# Reviewing a minibinder against NreC

A tyrosine on a loop marks one edge of the binding site on NreC, the oxygen regulatory protein of Staphylococcus aureus. Beside it lies a helical surface rich in nonpolar side chains. All structures and outcomes here were computed by a model that judged predicted interfaces, and none was measured.

Target sequence: MKIVIADDHAVVRTGFSMILNYQNDMEVVATAADGVEAYQKVMEYKPDVLLMDLSMPPGESGLIATSKIADSFPETKILILTMFDDEEYLFHVLRNGAKGYILKNAPDEQLLLAIRTVYKGETYVDMKLTTSLVNEFVSNSNQDTANTSDPFKILSKRELEILPLIAKGYGNKEIAEKLFVSVKTVEAHKTHIMTKLGLKSKPELVEYALKKKLLEF

Starting binder: GSEEEEKEYKNIKKLIKKLYKVVEKKKGDPKYEKMKKMIEEIKDNVGKKSPQKLFNDLIELLLLMA

Predicted starting complex, target first:
């Protein structure tokens, strides 16, 4: 199987490449340092499996990159690899096309099993994460409360791209250039974001983005 | 280990009980019969499938229900 590794740390890319290339049934065909490069490498190499870190630096968020890659390249199985668990991100990436989710500190045997499982088209999630995910799902189902602030339920894909850029301090012109849209389009999206989330100021938006872990640099 | 495996099976049984209550609230859903079939299969496979495989099956049920 052909594998692409997307992670912002060169040591991680090298270390996983060595582990995977040792396997007779696996070959790392490319690596990427961010979500934009990950999309480009998937387009170019058409890998069977993408290992993707959510915590890559500014550019396209790993969560949004997951959705875009899954939509554009459904034959590529996405396995999320991360240093932390977060029930909000975990369920959302699975709903948006990720086939698996494991911790980077998982034993090599677990990584290999996860890759082979998602390659078959099956879901794989680290057992340490599944209990909290189920408990959160049950809690949300029993109460129609008010994490009304879940950005992945409320915001469009485009709004999810724009929100972190606003929070990081990019101006409307810079955002418009990065996303190839007009400044008026960015202003309209910004207004919709603020209204949908019930936010009245940029400091509130930044605090919201920090609290919801949308500022993974 | 078999002791750690038994702990995980006990945990899986607790999660199944919680999810059963959610599935039963969805009797009007067009997917209800599939949800019920999946949770019954998971329950019947406790002790027969590995804890990892059962957890993966629980995630597939959650994705169906969402």
């Amino acid at each position: 199987m052909k594998i692409v590794i997307a992670d912002d740390h060169a040591v991680v890319r090298t270390g996983f490449s060595m582990i995977l290339n040792y396997q007779n049934d696996m070959e790392v065909v490319a690596t990427a340092a961010d979500g934009v490069e990950a999309y480009q490498k998937v387009m170019e190499y058409k890998p069977d499996v993408l290992l993707m870190d959510l915590s890559m630096p500014p550019g396209e968020s790993g969560l949004i990159a997951t959705s875009k890659i899954a939509d554009s390249f459904p034959e590529t199985k996405i396995l999320i690899l991360t240093m932390f668990d977060d029930e909000e991100y975990l369920f959302h990436v699975l709903r948006n096309g990720a086939k698996g989710y494991i911790l980077k500190n998982a034993p090599d045997e677990q990584l290999l099993l996860a890759i082979r499982t998602v390659y078959k088209g099956e879901t794989y999630v680290d057992m340490k994460l599944t209990t909290s995910l189920v408990n959160e799902f049950v809690s949300n189902s029993n109460q129609d409360t008010a994490n009304t602030s879940d950005p992945f339920k409320i915001l469009s894909k485009r709004e999810l791209e724009i929100l972190p850029l606003i929070a990081k301090g990019y101006g409307n012109k810079e955002i418009a250039e990065k996303l190839f849209v007009s400044v008026k389009t960015v202003e309209a999206h910004k207004t919709h974001i603020m209204t949908k989330l019930g936010l009245k100021s940029k400091p509130e938006l930044v605090e919201y983005a920090l609290k919801k872990k949308l500022l993974e640099f | 280990g078999s002791e750690e495996e038994e702990k995980e099976y006990k945990n899986i049984k607790k999660l199944i009980k919680k999810l059963y209550k959610v599935v039963e609230k969805k009797k009007g859903d067009p997917k209800y019969e599939k949800m019920k079939k999946m949770i019954e299969e998971i329950k019947d496979n406790v002790g027969k499938k590995s804890p990892q495989k059962l957890f993966n099956d629980l995630i597939e049920l959650l994705l169906l229900m969402a």

The binder had 66 residues, and every residue below numbered 90 or above belongs to the target. Binder helix 1 ran along target residues T131 to N142. Helix 3 reached from the loop around Y124, across T130, L133 and F137, to L94 and R95. In each round, a script made a pair of changes to the incumbent, the best design so far.

## Round 1: K18Y/Q52Y

K18Y/Q52Y gave a far poorer predicted binder than the start, which remained the incumbent. In helix 1, K18 had hydrogen-bonded to target N135 and rested against V138. In helix 3, Q52 had bonded to Y124 and the V125 backbone while touching M127. The model could not place the variant reliably. Rigid rings may have fitted badly where flexible polar chains had been, though either change could have been responsible.

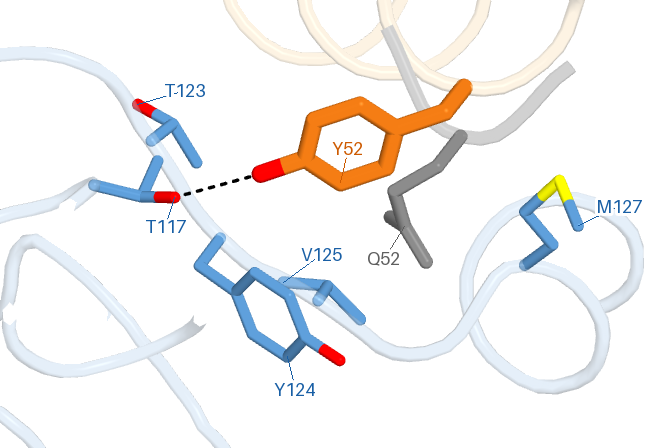
Q52Y near target Y124, V125 and M127, with the old side chain gray, the new one orange and target residues blue. Throughout, dashed lines are the polar contacts of just the one model drawn; some don't hold up in repeat predictions, and the text doesn't count them.

## Round 2: N11D/L15F

A poorer predicted binder came from N11D/L15F, and it was dropped. Aspartate lost the hydrogen bond from N11 to target T131. Phenylalanine kept the contact L15 had with V134, but not that with T131. Although binder E8 gained M127, L19 left V134 and V22 left V138, suggesting that the larger ring nudged helix 1 out of position.

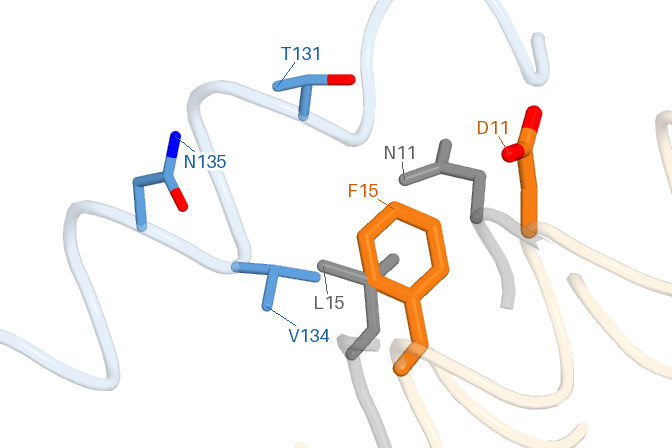
L15F and N11D beside target T131, V134 and N135.

## Round 3: E60L/L62A

With E60L/L62A, the design was a far poorer predicted binder and was discarded. E60 had hydrogen-bonded to target T123, while L62 had nestled among L133, V134 and F137. No dependable complex emerged. Alanine was plausibly too small to cover that nonpolar patch, but its effect was not separated from the change at 60.

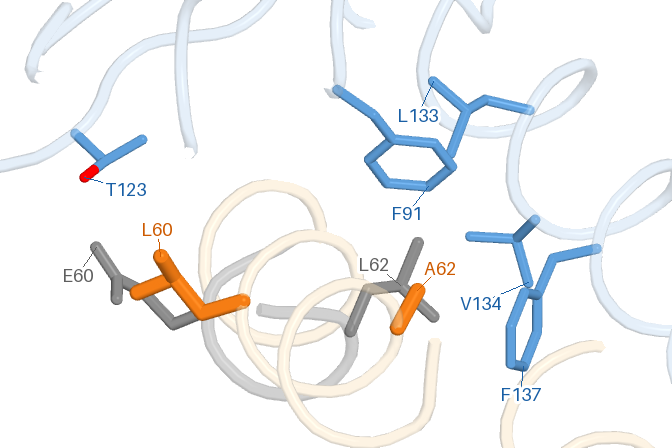
L62A and E60L with target T123, L133, V134 and F137.

## Round 4: Q52M/I59V

Q52M/I59V was neither a better nor a poorer predicted binder, so the incumbent stayed. Methionine traded the hydrogen bonds of Q52 for contact with target L113 and Y124. The shorter valine retained T123, V125 and T130 but lost L133, and binder E8 picked up M127. Flexible nonpolar packing at 52 may have offset the missing bonds.

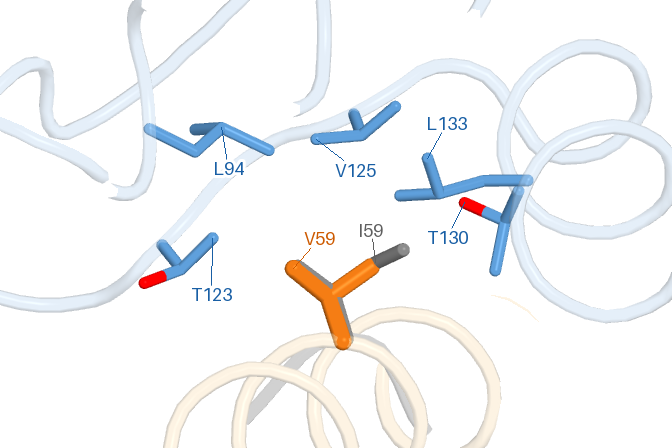
I59V among target T123, V125, T130 and L133.

## Round 5: K18R/E60Q

The K18R/E60Q variant was an equally good predicted binder, or nearly so, and was not kept. Arginine, long and positive like lysine, preserved the bond to target N135 and the contact with V138. Glutamine still bonded to T123, though it no longer packed against it. The negative charge at 60 appeared dispensable.

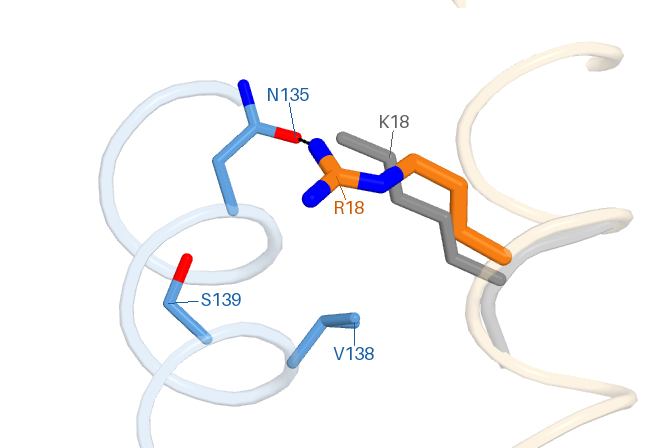
K18R next to target N135 and V138.

## Round 6: N56L/A66H

N56L/A66H yielded a comparable predicted binder, leaving the incumbent in place. Leucine lay against target T123 and Y124 but could not form the bonds N56 had made to the T123 and V125 backbone. Binder Q52 also lost its Y124 bond, and I59 and E60 their packing against T123. At the chain's end, histidine added R95 and F137 to alanine's contact with F91, which L62 now reached too. Those gains may have balanced the losses at the loop.

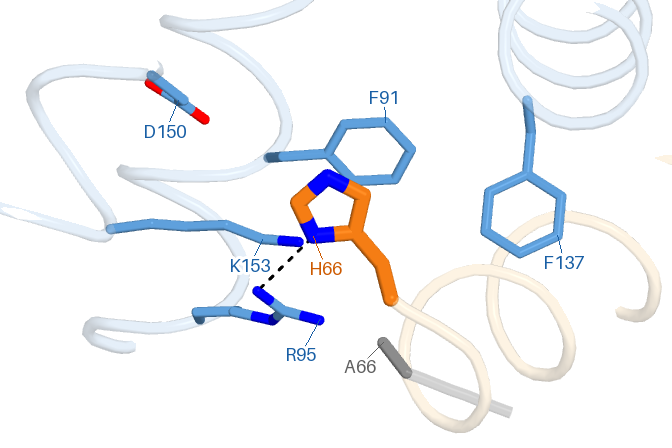
A66H near target F91, R95 and F137.

## Round 7: L15N/Q52W

The design carrying L15N/Q52W was a far poorer predicted binder and was set aside. Its position on the target was uncertain. Asparagine put a polar amide where L15 had covered target T131 and V134, and tryptophan brought a large ring to the Y124 loop. Aromatics at 52 had now fared badly twice, each time alongside another change.

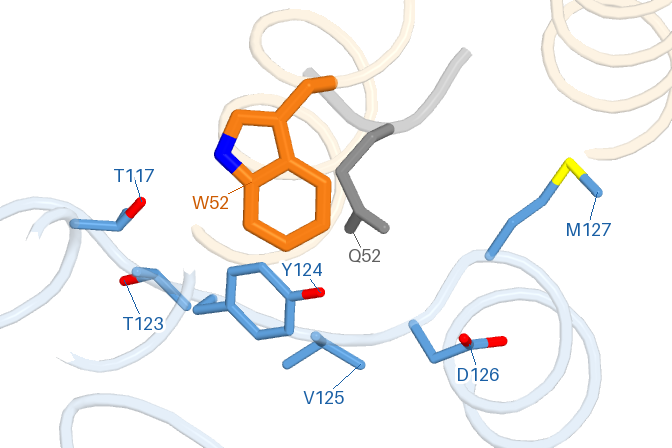
Q52W beside target Y124, V125 and M127.

## Round 8: K26R/L62V

K26R/L62V made a better predicted binder and became the incumbent. K26, in helix 1, had had no consistent partner, and arginine only grazed target F137 and S141. Valine at 62 kept L133 and F137 but gave up V134. Binder L19 gained F137, while L63 lost R95. A compact but still nonpolar residue at 62 may have let both helices settle around F137, although the credit belonged to the pair.

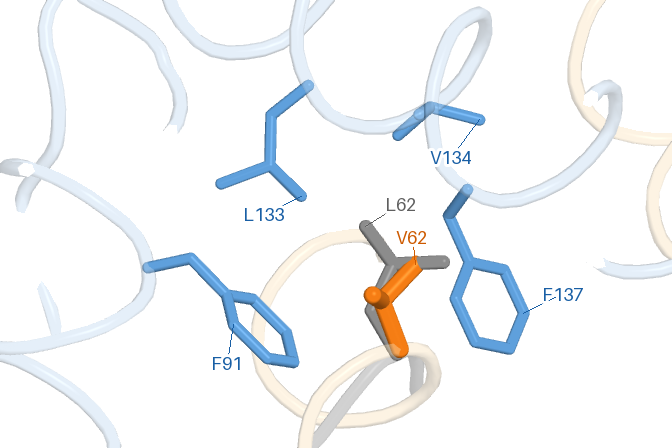
L62V with target F91, L133, V134 and F137.

## Round 9: E33D/E60P

Adding E33D/E60P produced a better predicted binder, and both changes were carried forward. Position 33, in helix 2, had no lasting contact before or after. Proline lost the E60 bond to target T123 and merely brushed that residue. Binder L58 gained T130, I59 gained L94, and L63 recovered R95. Meanwhile N11 lost its T131 bond, Q52 left M127, and I59 left L133.

Proline usually disturbs a helix, and here it may have reseated helix 3 favorably. The contacts did not settle the cause.

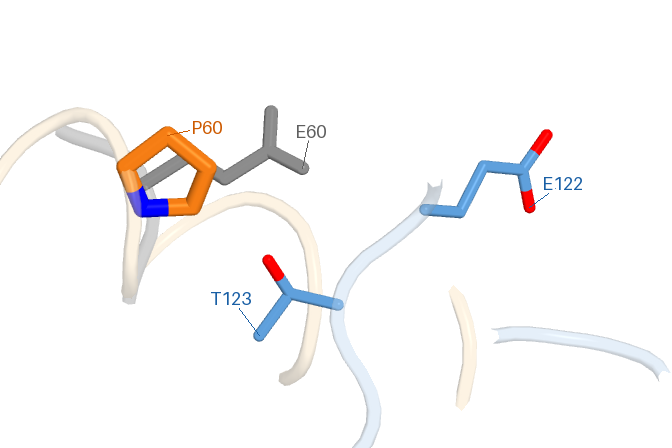
E60P near target E122 and T123.

## Round 10: L19N/P51M

Against the new incumbent, L19N/P51M was a far poorer predicted binder and was rejected. L19 had spanned target V134, F137 and V138, whereas P51, in helix 3, had only skimmed M127. The model found no convincing arrangement afterward. An amide on such a nonpolar patch was a likely cost, though losing the proline could also have mattered.

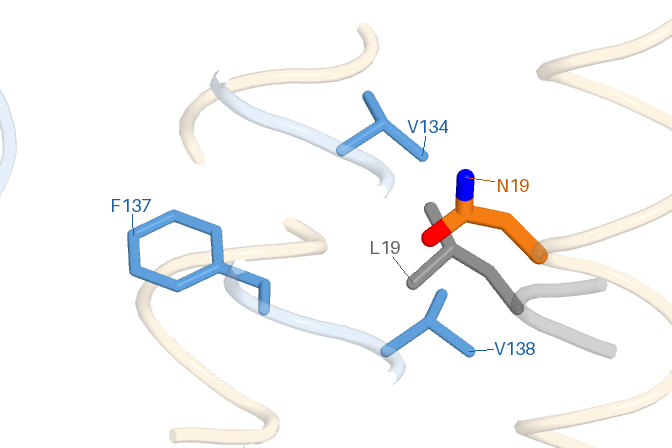
L19N facing target V134, F137 and V138.

## Round 11: L15F/I59W

L15F/I59W left a far poorer predicted binder, and the incumbent stood. L15 had sat against target T131 and V134, and I59 among L94, T123, V125 and T130. The variant could not be positioned with confidence. Tryptophan probably crowded a space that had accepted isoleucine or valine, and L15F had already accompanied a decline in round 2.

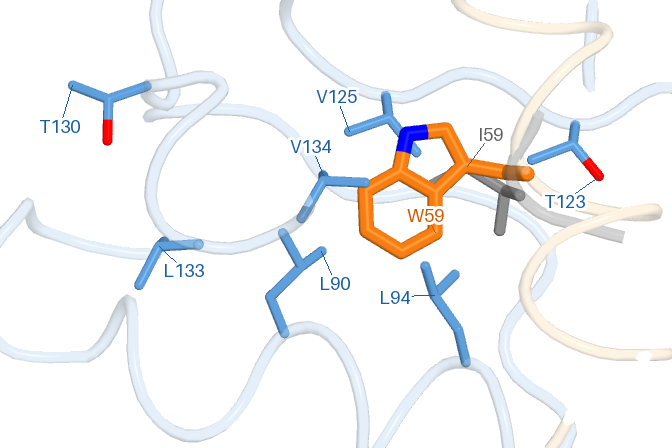
I59W among target L94, T123, V125 and T130.

## Round 12: P51G/F55L

The pair P51G/F55L resulted in a poorer predicted binder and was not retained. Glycine still skimmed target M127, and leucine met M127 and T130 as phenylalanine had. Elsewhere, binder K18 lost its N135 bond, L19 left V134 and L58 left T130, while L15 gained N135, Q52 regained M127 and V62 reached V134. A smaller side chain at 55 or a looser backbone at 51 may have shifted the fit.

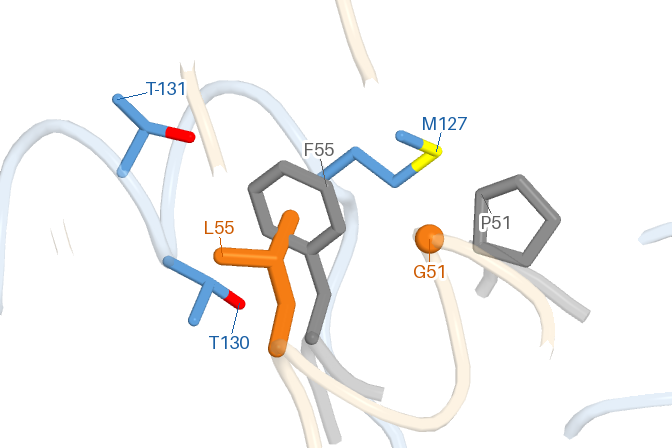
F55L and P51G beside target M127, T130 and T131.

## Round 13: L15T/V62D

A far poorer predicted binder followed from L15T/V62D, which was discarded. No trustworthy complex was modelled. Threonine offered less nonpolar surface than L15 had to target T131 and V134, and aspartate put a charge where V62 had met F137. Burying a carboxylate without a partner is generally costly, so both changes were plausible causes.

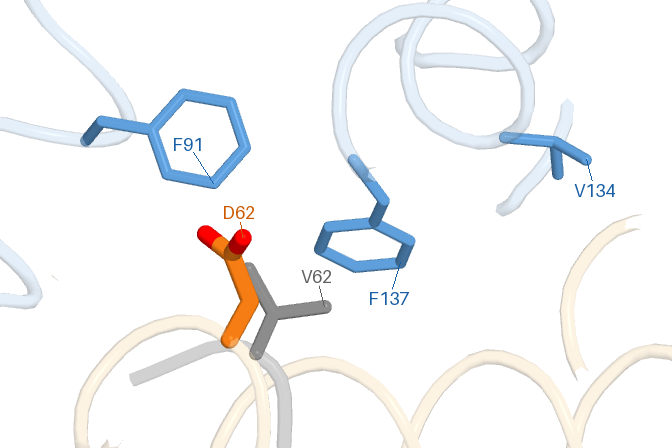
V62D near target F91, V134 and F137.

## Round 14: P51Y/N56I

After P51Y/N56I, the design was a far poorer predicted binder, and the incumbent was unchanged. Tyrosine made fuller contact with target M127, but isoleucine lost the N56 backbone bonds and hardly reached T123. Binder Q52 also came away from Y124 and the V125 backbone. Since leucine at 56 had been tolerated in round 6, losing the amide was probably not the whole explanation. Isoleucine's branching near the backbone, or the ring at 51, may have pushed helix 3 off the loop.

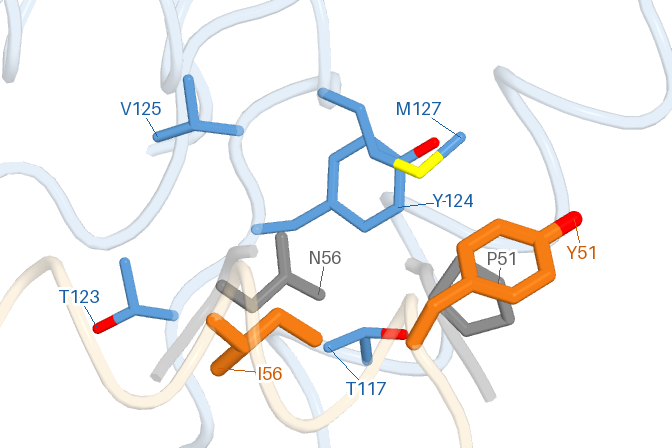
N56I and P51Y with target T123, Y124, V125 and M127.

## Round 15: L58Y/L63D

L58Y/L63D was a far poorer predicted binder and was dropped. L58 had lain against target T130 and V134, and L63 against F91, L94 and R95. The variant had no reliable placement. Aspartate might in principle have paired with R95, but it removed nonpolar cover from F91 and L94, and tyrosine may have been too large at 58.

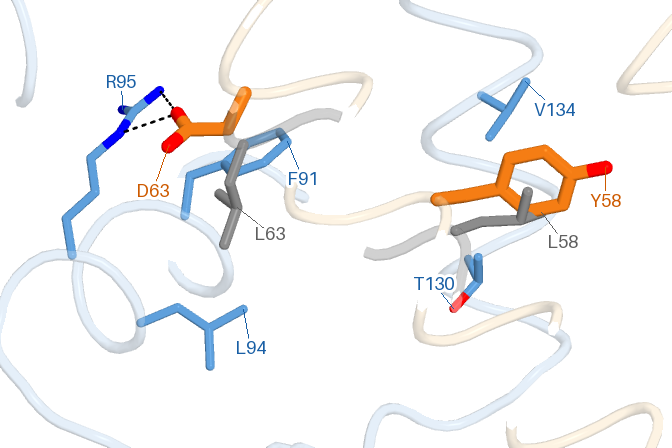
L63D and L58Y near target F91, L94, R95, T130 and V134.

## The final design and what the site favored

The best design was the round 9 incumbent, carrying K26R/E33D/E60P/L62V. It was a far better predicted binder than the start, with a confidently modelled interface.

Final binder: GSEEEEKEYKNIKKLIKKLYKVVEKRKGDPKYDKMKKMIEEIKDNVGKKSPQKLFNDLIPLVLLMA

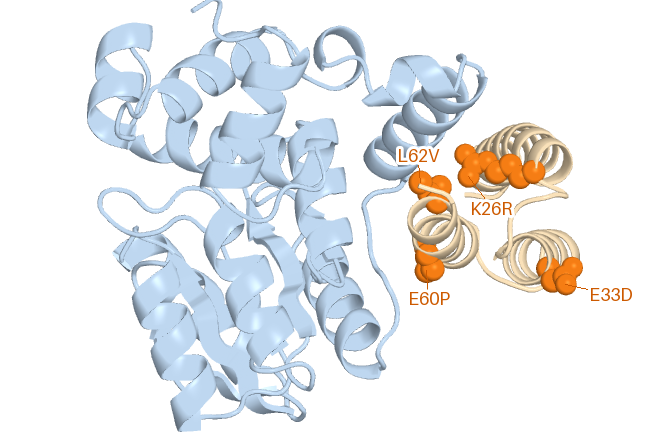
The whole final complex, with the target pale blue, the binder pale orange and side chains that differ from the start as orange spheres.

The predictions favored medium-sized nonpolar side chains across the middle of the site. Binder L15, L19 and V22 followed target T131, V134, F137, V138 and S141. F55, L58 and I59 gathered around T130, V62 and M65 met F137, and L63 covered F91, L94 and R95. Valine was tolerated at 59 and was part of an improvement at 62.

At the edges, the predictions favored keeping lysine or arginine at 18 for target N135, and Q52 and N56 for the Y124 loop, although methionine at 52 and leucine at 56 could stand in. The hydrogen bonds from binder positions 11 and 60 appeared expendable.

Because changes came in pairs, the warnings are inferences. The predictions favored keeping L15, P51 and F55, and avoiding aromatic rings at 15, 18, 52, 58 and 59, polar or charged residues at 15, 19, 62 and 63, isoleucine at 56, and alanine at 62.